Binding this site means solving a mixed surface. A strand carries leucines, a proline and a phenylalanine that need nonpolar cover, but acidic residues and arginines are threaded between them. A binder has to bury the greasy parts without leaving the charges unanswered or facing a like charge. The target is elongation factor 1-beta from Halobacteria, which belongs to a family that helps its partner elongation factor exchange GDP for GTP.

The binder is an antibody Fv, numbered sequentially along each chain. Every structure and every outcome below was computed; nothing here has been tested at the bench.

Target sequence: MAITDTDTEQTTTTVTAVLAVRIPDSAGDDLATDAECRLGRIEGVRAVTIDGLRDLEPRFTATLVTVAVTIESGAAVEDLREGLSDAVCVDTVDRLVANG

Starting binder, VH and VL: VH: QVQLQQSDAELVKPGASVKISCKASGYTFTNIFIHWAKQKPEQGLEWIGYILPSYNLIKYNEKFKGKATLTADKSSSTAYMQLNSLTSEDSAVYFCKRHHSAHWGQGTTLTVSS VL: DIQMTQSPASLSVSVGETVTITCRASENIGDELAWYQQKQGKSPQLLVYAASNLEDGVPSRFSGSGSGTQYSLKINSLQSEDFGSYYCQHLSVELATFGGGTRLEIK

In the starting model, VH covered the target's Leu56 and Pro58 with Phe33, Tyr50, Leu52 and Leu57, while VH Lys59 paired with target Asp55. VL Glu32 met target Arg22, and VL Ala34 and Leu91 lay against target Phe60. Each variant below was built on the incumbent, the best design at that point, and compared with it.

### VL E94G

VL Glu94, in CDR-L3, sat loosely beside target Glu57 and made no firm contact. Per the model, binding after E94G, relative to the starting design, moved upward, and the variant became the incumbent. Gly94 had no steady contact of its own, and two others disappeared: the hydrogen bond from VH Tyr55 to the Leu31 backbone and the contact of VL Leu91 with Pro58. The likely gain was removal of a negative charge facing another negative charge.

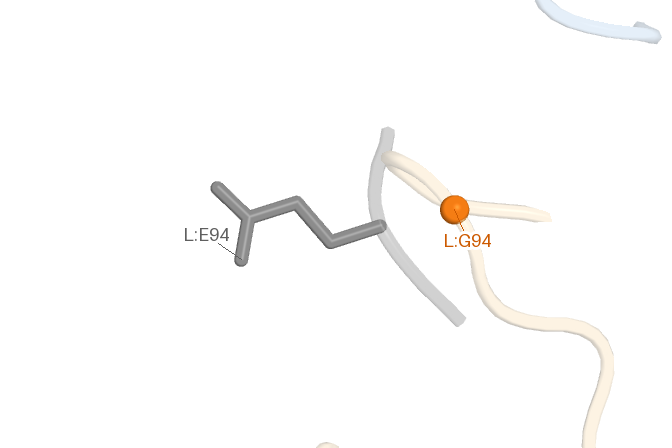
VL E94G, with the old side chain in gray and the new residue in orange; no target residue, which would be blue, is close enough to be drawn. Only one of the repeated predictions is pictured each time, with dashes for its possible hydrogen bonds; the text follows the consensus of the predictions, so the two can differ.

### VH H35I + L52V

VH His35, in CDR-H1, lay near target Pro58 with little contact, while VH Leu52, in CDR-H2, rested against target Leu56. The predicted outcome of H35I + L52V was a loss of binding to the target, so the incumbent stayed. Ile35 had no steady contact. Val52 still reached Leu56, and VH Tyr50 gained a hydrogen bond to that residue's backbone. Valine's smaller side chain may have covered Leu56 less well, but the pair does not show which edit did the harm.

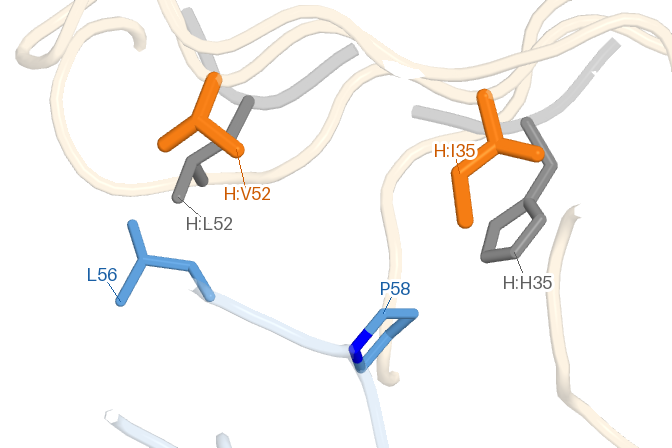
VH H35I and L52V, shown with target Leu56 and Pro58.

### VL A34E + L91D

VL Ala34, in CDR-L1, touched target Phe60; VL Leu91, in CDR-L3, covered target Arg59 and Phe60. The binding call for A34E + L91D against the target was a predicted loss, and the incumbent was kept. The modelled pose shifted, leaving Glu34 only loosely near Arg22 and Asp91 hydrogen-bonded to Thr61. Two acids had replaced two nonpolar side chains near Phe60, a plausible cause, though the edits cannot be separated.

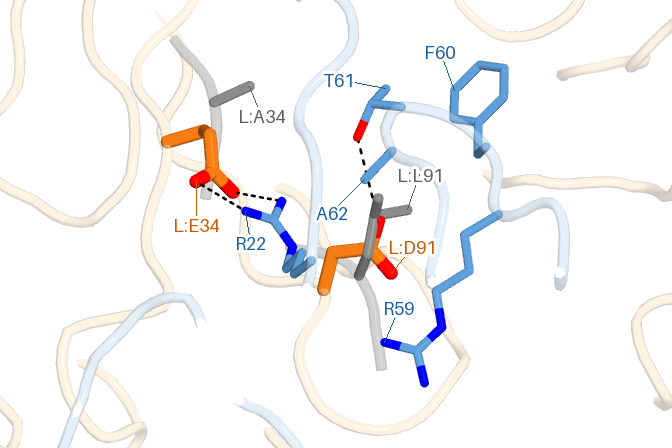
VL A34E and L91D, with the old binder laid onto the new pose, near target Arg22, Arg59, Phe60, Thr61 and Ala62.

### VH L57K

VH Leu57, in CDR-H2, made nonpolar contact with target Leu56. L57K was predicted to leave binding as it was, and the incumbent did not change. Lys57 formed a salt bridge with target Asp55, but VH Lys59 lost its own bridge to the same aspartate. VH Tyr55 recovered its hydrogen bond to the Leu31 backbone, while VL Val93 let go of Glu57. The flat result probably reflects one lysine taking over another's job.

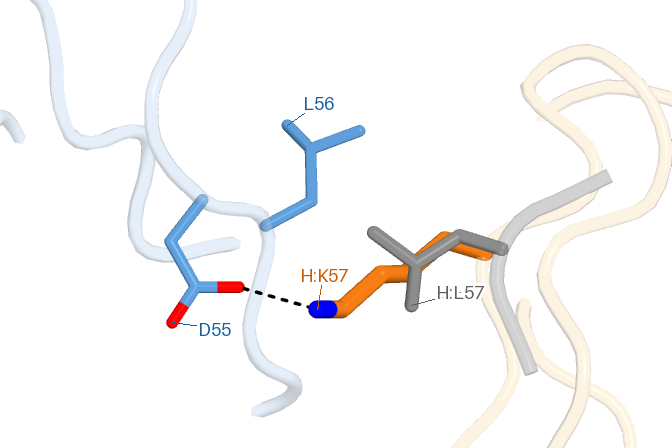
VH L57K beside target Asp55 and Leu56.

### VL D31N

VL Asp31, in CDR-L1, had no steady contact with the target. Per the model, binding after D31N, relative to the incumbent, moved neither up nor down, so the edit was not carried forward. Asn31 was equally detached; the only listed change was the loss of VL Val93's contact with target Glu57. The position is probably too remote for its charge to count for much.

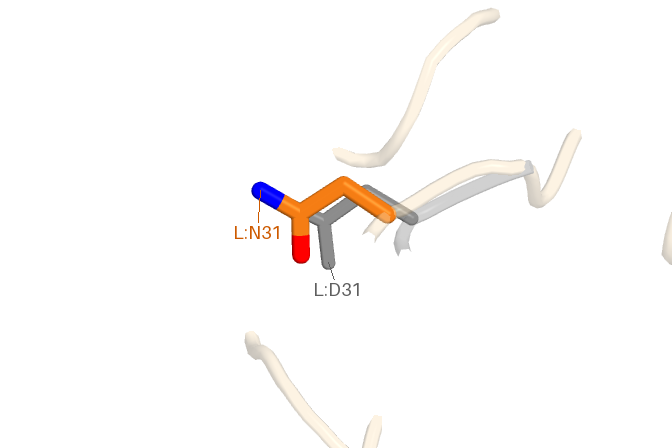
VL D31N; no target residue is close enough to be drawn.

### VL E32D

VL Glu32, in CDR-L1, formed a salt bridge with target Arg22, lay against Arg59 and hydrogen-bonded to the Phe60 backbone. The predicted outcome of E32D was a loss of binding to the target, and the incumbent stood. Asp32 came only loosely near Arg59 and Phe60, and both the salt bridge and the hydrogen bond were gone. Aspartate keeps the charge but is shorter, so it probably could not reach.

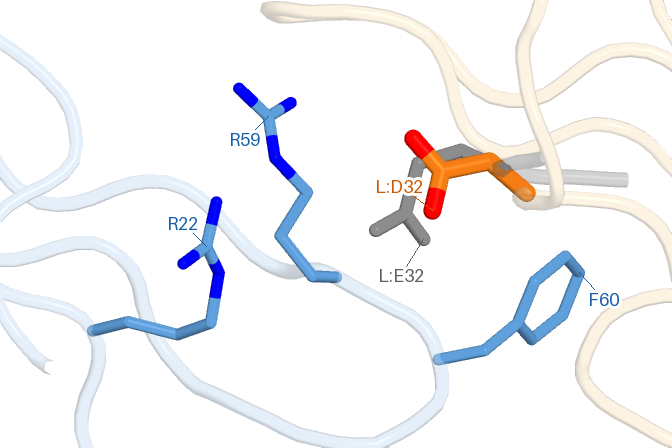
VL E32D with target Arg22, Arg59 and Phe60.

### VH L52Y + H100F

VH Leu52 still covered target Leu56. VH His100, in CDR-H3, hydrogen-bonded to target Asp25 and to the Phe60 backbone, and also lay against Asp25. The binding call for L52Y + H100F against the target was a predicted gain, and the pair became the incumbent. Tyr52 now spanned Leu31 and Leu56, while Phe100 touched Asp25, Phe60 and Ala62. VH Tyr55 gained hydrogen bonds to Asp30 and the Ala32 backbone, and VH His35 settled against Pro58. Larger aromatic cover probably helped, but the credit cannot be divided between the edits.

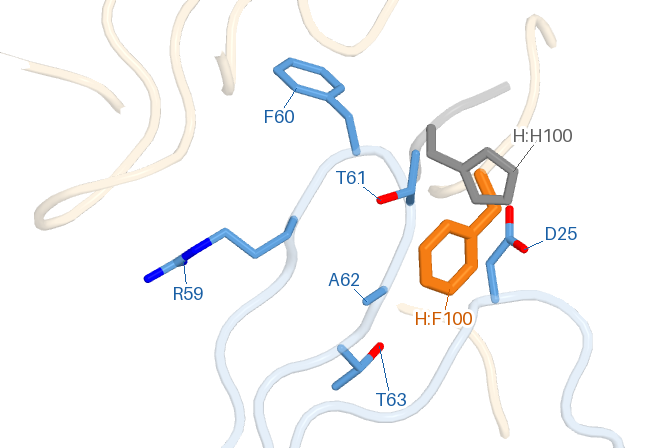
VH H100F, with the old binder laid onto the new pose, near target Asp25, Arg59, Phe60, Thr61, Ala62 and Thr63.

### VH L57K + VL V93H

VH Leu57 now touched target Asp55 and Leu56; VL Val93, in CDR-L3, had no steady contact. L57K + V93H was expected to improve binding, and both edits were carried forward. Lys57 bridged to Asp55 while staying against Leu56, again at the cost of VH Lys59's bridge. His93 came loosely near Glu57 and Arg59. L57K alone had been neutral in an earlier background, so the gain may have come from V93H, the new surroundings or the combination; the contacts do not settle it.

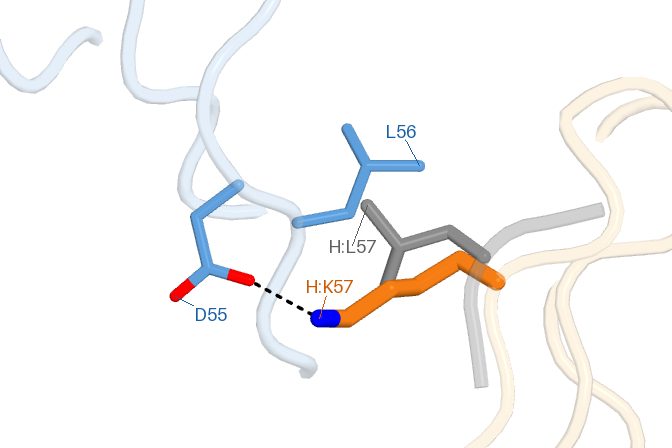
VH L57K with target Asp55 and Leu56.

### VH Y52F + K57R

VH Tyr52 lay across target Leu31 and Leu56, and VH Lys57 paired with Asp55 while touching Leu56. Per the model, binding after Y52F + K57R, relative to the incumbent, moved neither up nor down, and the incumbent was kept. Phe52 made the same contacts. Arg57 kept the salt bridge and added a hydrogen bond to the Leu56 backbone. The simplest inference is that both swaps preserved what mattered: an aromatic ring at one position and a positive charge at the other.

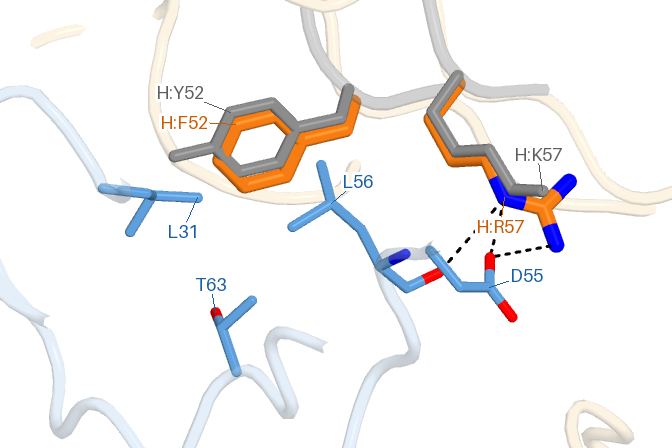
VH Y52F and K57R near target Leu31, Asp55, Leu56 and Thr63.

### VL E32H

VL Glu32 still held its salt bridge with target Arg22, its contact with Arg59 and its hydrogen bond to the Phe60 backbone. The predicted outcome of E32H was a loss of binding to the target, leaving the incumbent in place. His32 kept only the contact with Arg59. Across the interface, VH Phe100 also lost Asp25 and Ala62. Histidine lacks glutamate's negative charge, which probably left Arg22 without a partner.

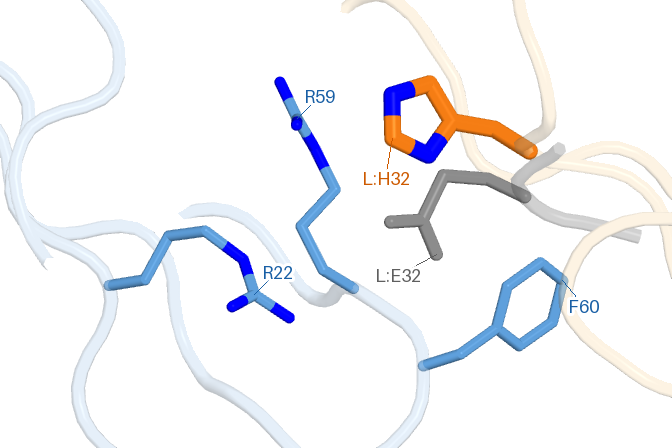
VL E32H with target Arg22, Arg59 and Phe60.

### VL N53E

VL Asn53, in CDR-L2, sat at the edge of the interface, loosely near target Thr61. The binding call for N53E against the target was no predicted change, and the incumbent stayed. Glu53 had no steady contact. With so little at stake before the edit, a neutral result is unsurprising.

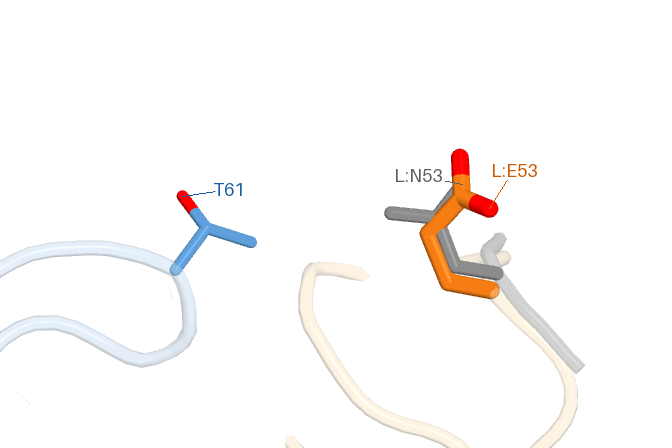
VL N53E near target Thr61.

### VH Y55G + VL A34M

VH Tyr55, in CDR-H2, hydrogen-bonded to target Asp30 and covered Leu31, Leu53 and Leu56; VL Ala34 touched Phe60. Y55G + A34M was expected to weaken binding by a large margin, and the incumbent was kept. Gly55 touched nothing, whereas Met34 remained against Phe60, joined there by VL Leu46. Losing the whole tyrosine side chain is the likelier cause, although A34M was not tested alone.

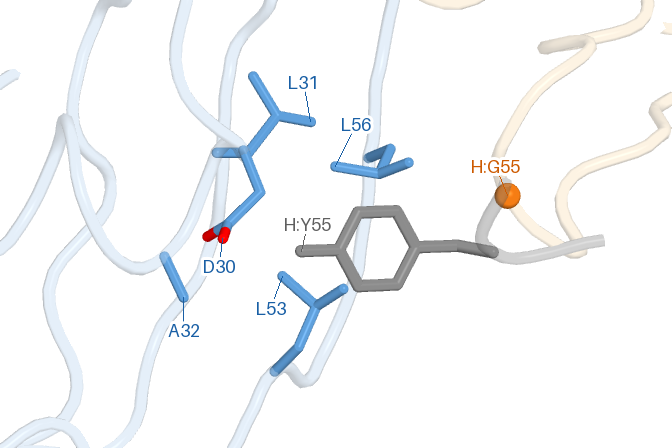
VH Y55G near target Asp30, Leu31, Ala32, Leu53 and Leu56.

### VL L91E

VL Leu91 lay against target Pro58, Arg59 and Phe60. Per the model, binding after L91E, relative to the incumbent, moved sharply downward, and the edit was dropped. The pose shifted, and Glu91 formed salt bridges with Arg22 and Arg59 but lost Pro58 and Phe60. New charge pairing apparently did not repay the loss of nonpolar contact.

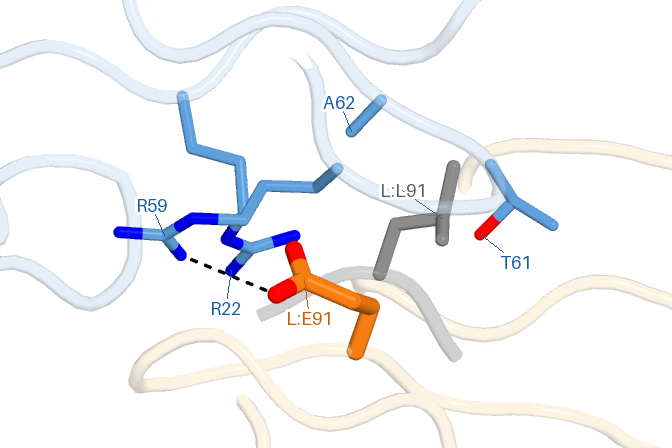
VL L91E, with the old binder laid onto the new pose, near target Arg22, Arg59, Thr61 and Ala62.

### VH Y55H + VL L33V

VH Tyr55 held the same contacts with Asp30 and the three leucines; VL Leu33, in CDR-L1, was only loosely near target Phe60. The predicted outcome of Y55H + L33V was a loss of binding to the target, so the incumbent remained. His55 kept Leu53 and Leu56 but lost Asp30 and Leu31, while Val33 sat much as Leu33 had. Histidine's smaller ring may have covered less, though the edits were not separated.

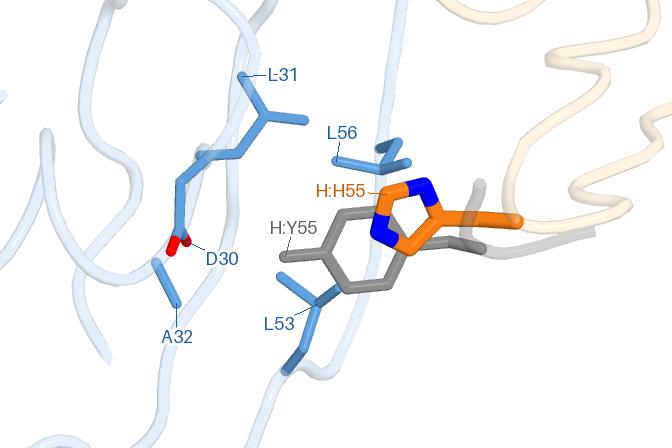
VH Y55H near target Asp30, Leu31, Ala32, Leu53 and Leu56.

### VH N31G + VL L91I

VH Asn31, in CDR-H1, hydrogen-bonded to the backbone of target Gly28, and VL Leu91 covered Pro58, Arg59 and Phe60. The binding call for N31G + L91I against the target was a predicted loss, and the incumbent held. Gly31 made no steady contact, Ile91 kept Pro58 and Phe60 but not Arg59, and VH Tyr55 lost Asp30. Glycine has no side chain to replace asparagine's hydrogen bond, which may explain part of the loss; the share due to L91I is unknown.

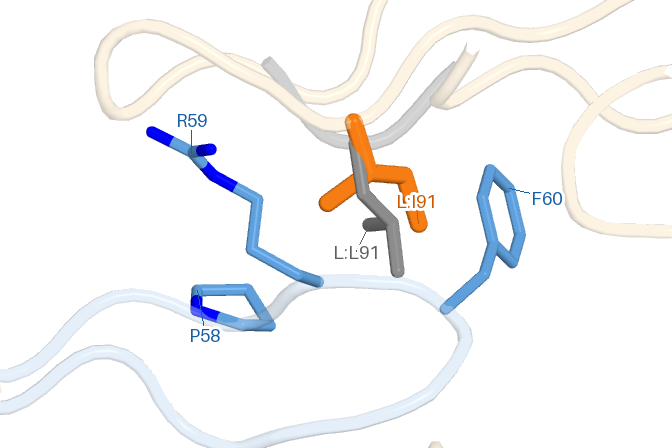
VL L91I near target Pro58, Arg59 and Phe60.

### VH Y55N + K57V

VH Tyr55 again joined Asp30 to the leucine patch, and VH Lys57 paired with target Asp55 while touching Leu56. Y55N + K57V was expected to weaken binding, and the incumbent was retained. Asn55 came only loosely near Leu53 and Leu56. Val57 kept Leu56 but could not pair with Asp55. Lost aromatic cover and lost charge are both plausible causes, and the pair does not separate them.

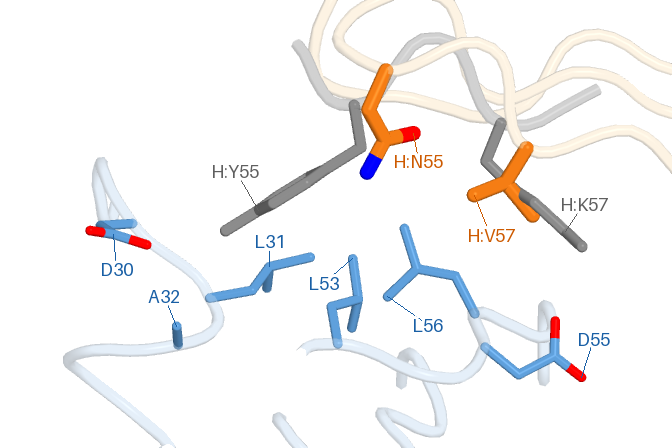
VH Y55N and K57V near target Asp30, Leu31, Ala32, Leu53, Asp55 and Leu56.

### The final design and what this target wants

The best design overall combined VL E94G and V93H with VH L52Y, H100F and L57K. It was predicted to bind far better than the start, with moderate confidence in its modelled interface.

Final binder, VH and VL: VH: QVQLQQSDAELVKPGASVKISCKASGYTFTNIFIHWAKQKPEQGLEWIGYIYPSYNKIKYNEKFKGKATLTADKSSSTAYMQLNSLTSEDSAVYFCKRHFSAHWGQGTTLTVSS VL: DIQMTQSPASLSVSVGETVTITCRASENIGDELAWYQQKQGKSPQLLVYAASNLEDGVPSRFSGSGSGTQYSLKINSLQSEDFGSYYCQHLSHGLATFGGGTRLEIK

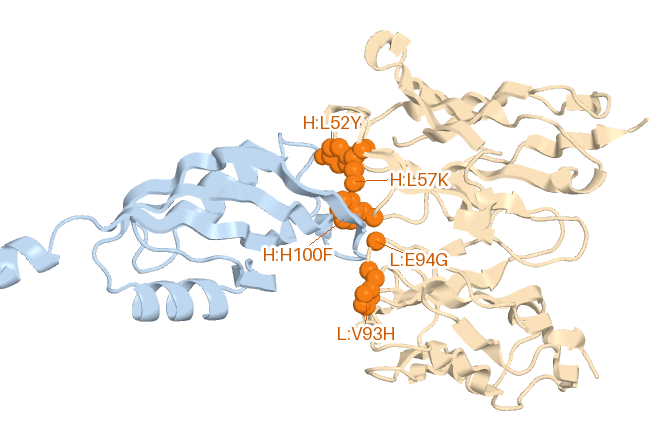
The whole final complex, with the target pale blue, the binder pale orange and the side chains that differ from the start shown as orange spheres.

The predictions favor broad aromatic cover from VH over the target's Leu31, Leu53 and Leu56. Tyrosine at VH 55 looks central: glycine, histidine and asparagine all accompanied losses, though always beside a second edit. At VH 52, tyrosine and phenylalanine appeared interchangeable. Phenylalanine at VH 100 arrived with a gain, but was never isolated.

Charge should be placed precisely. VL 32 wants glutamate opposite Arg22; shorter aspartate and uncharged or weakly charged histidine each lost on their own. VH 57 suits lysine or arginine facing Asp55, although lysine brought no gain when first tried alone. VL 94 is better without a negative charge near Glu57.

VL 91 should stay nonpolar, with leucine the safest choice: glutamate alone cost a great deal, and aspartate and isoleucine appeared only in losing pairs. Asparagine at VH 31 is worth keeping, on less certain evidence. VL 31 and 53 tolerated the changes tried and look like poor places to seek affinity. Above all, the predictions advise against trading nonpolar cover around Pro58 and Phe60 for new salt bridges.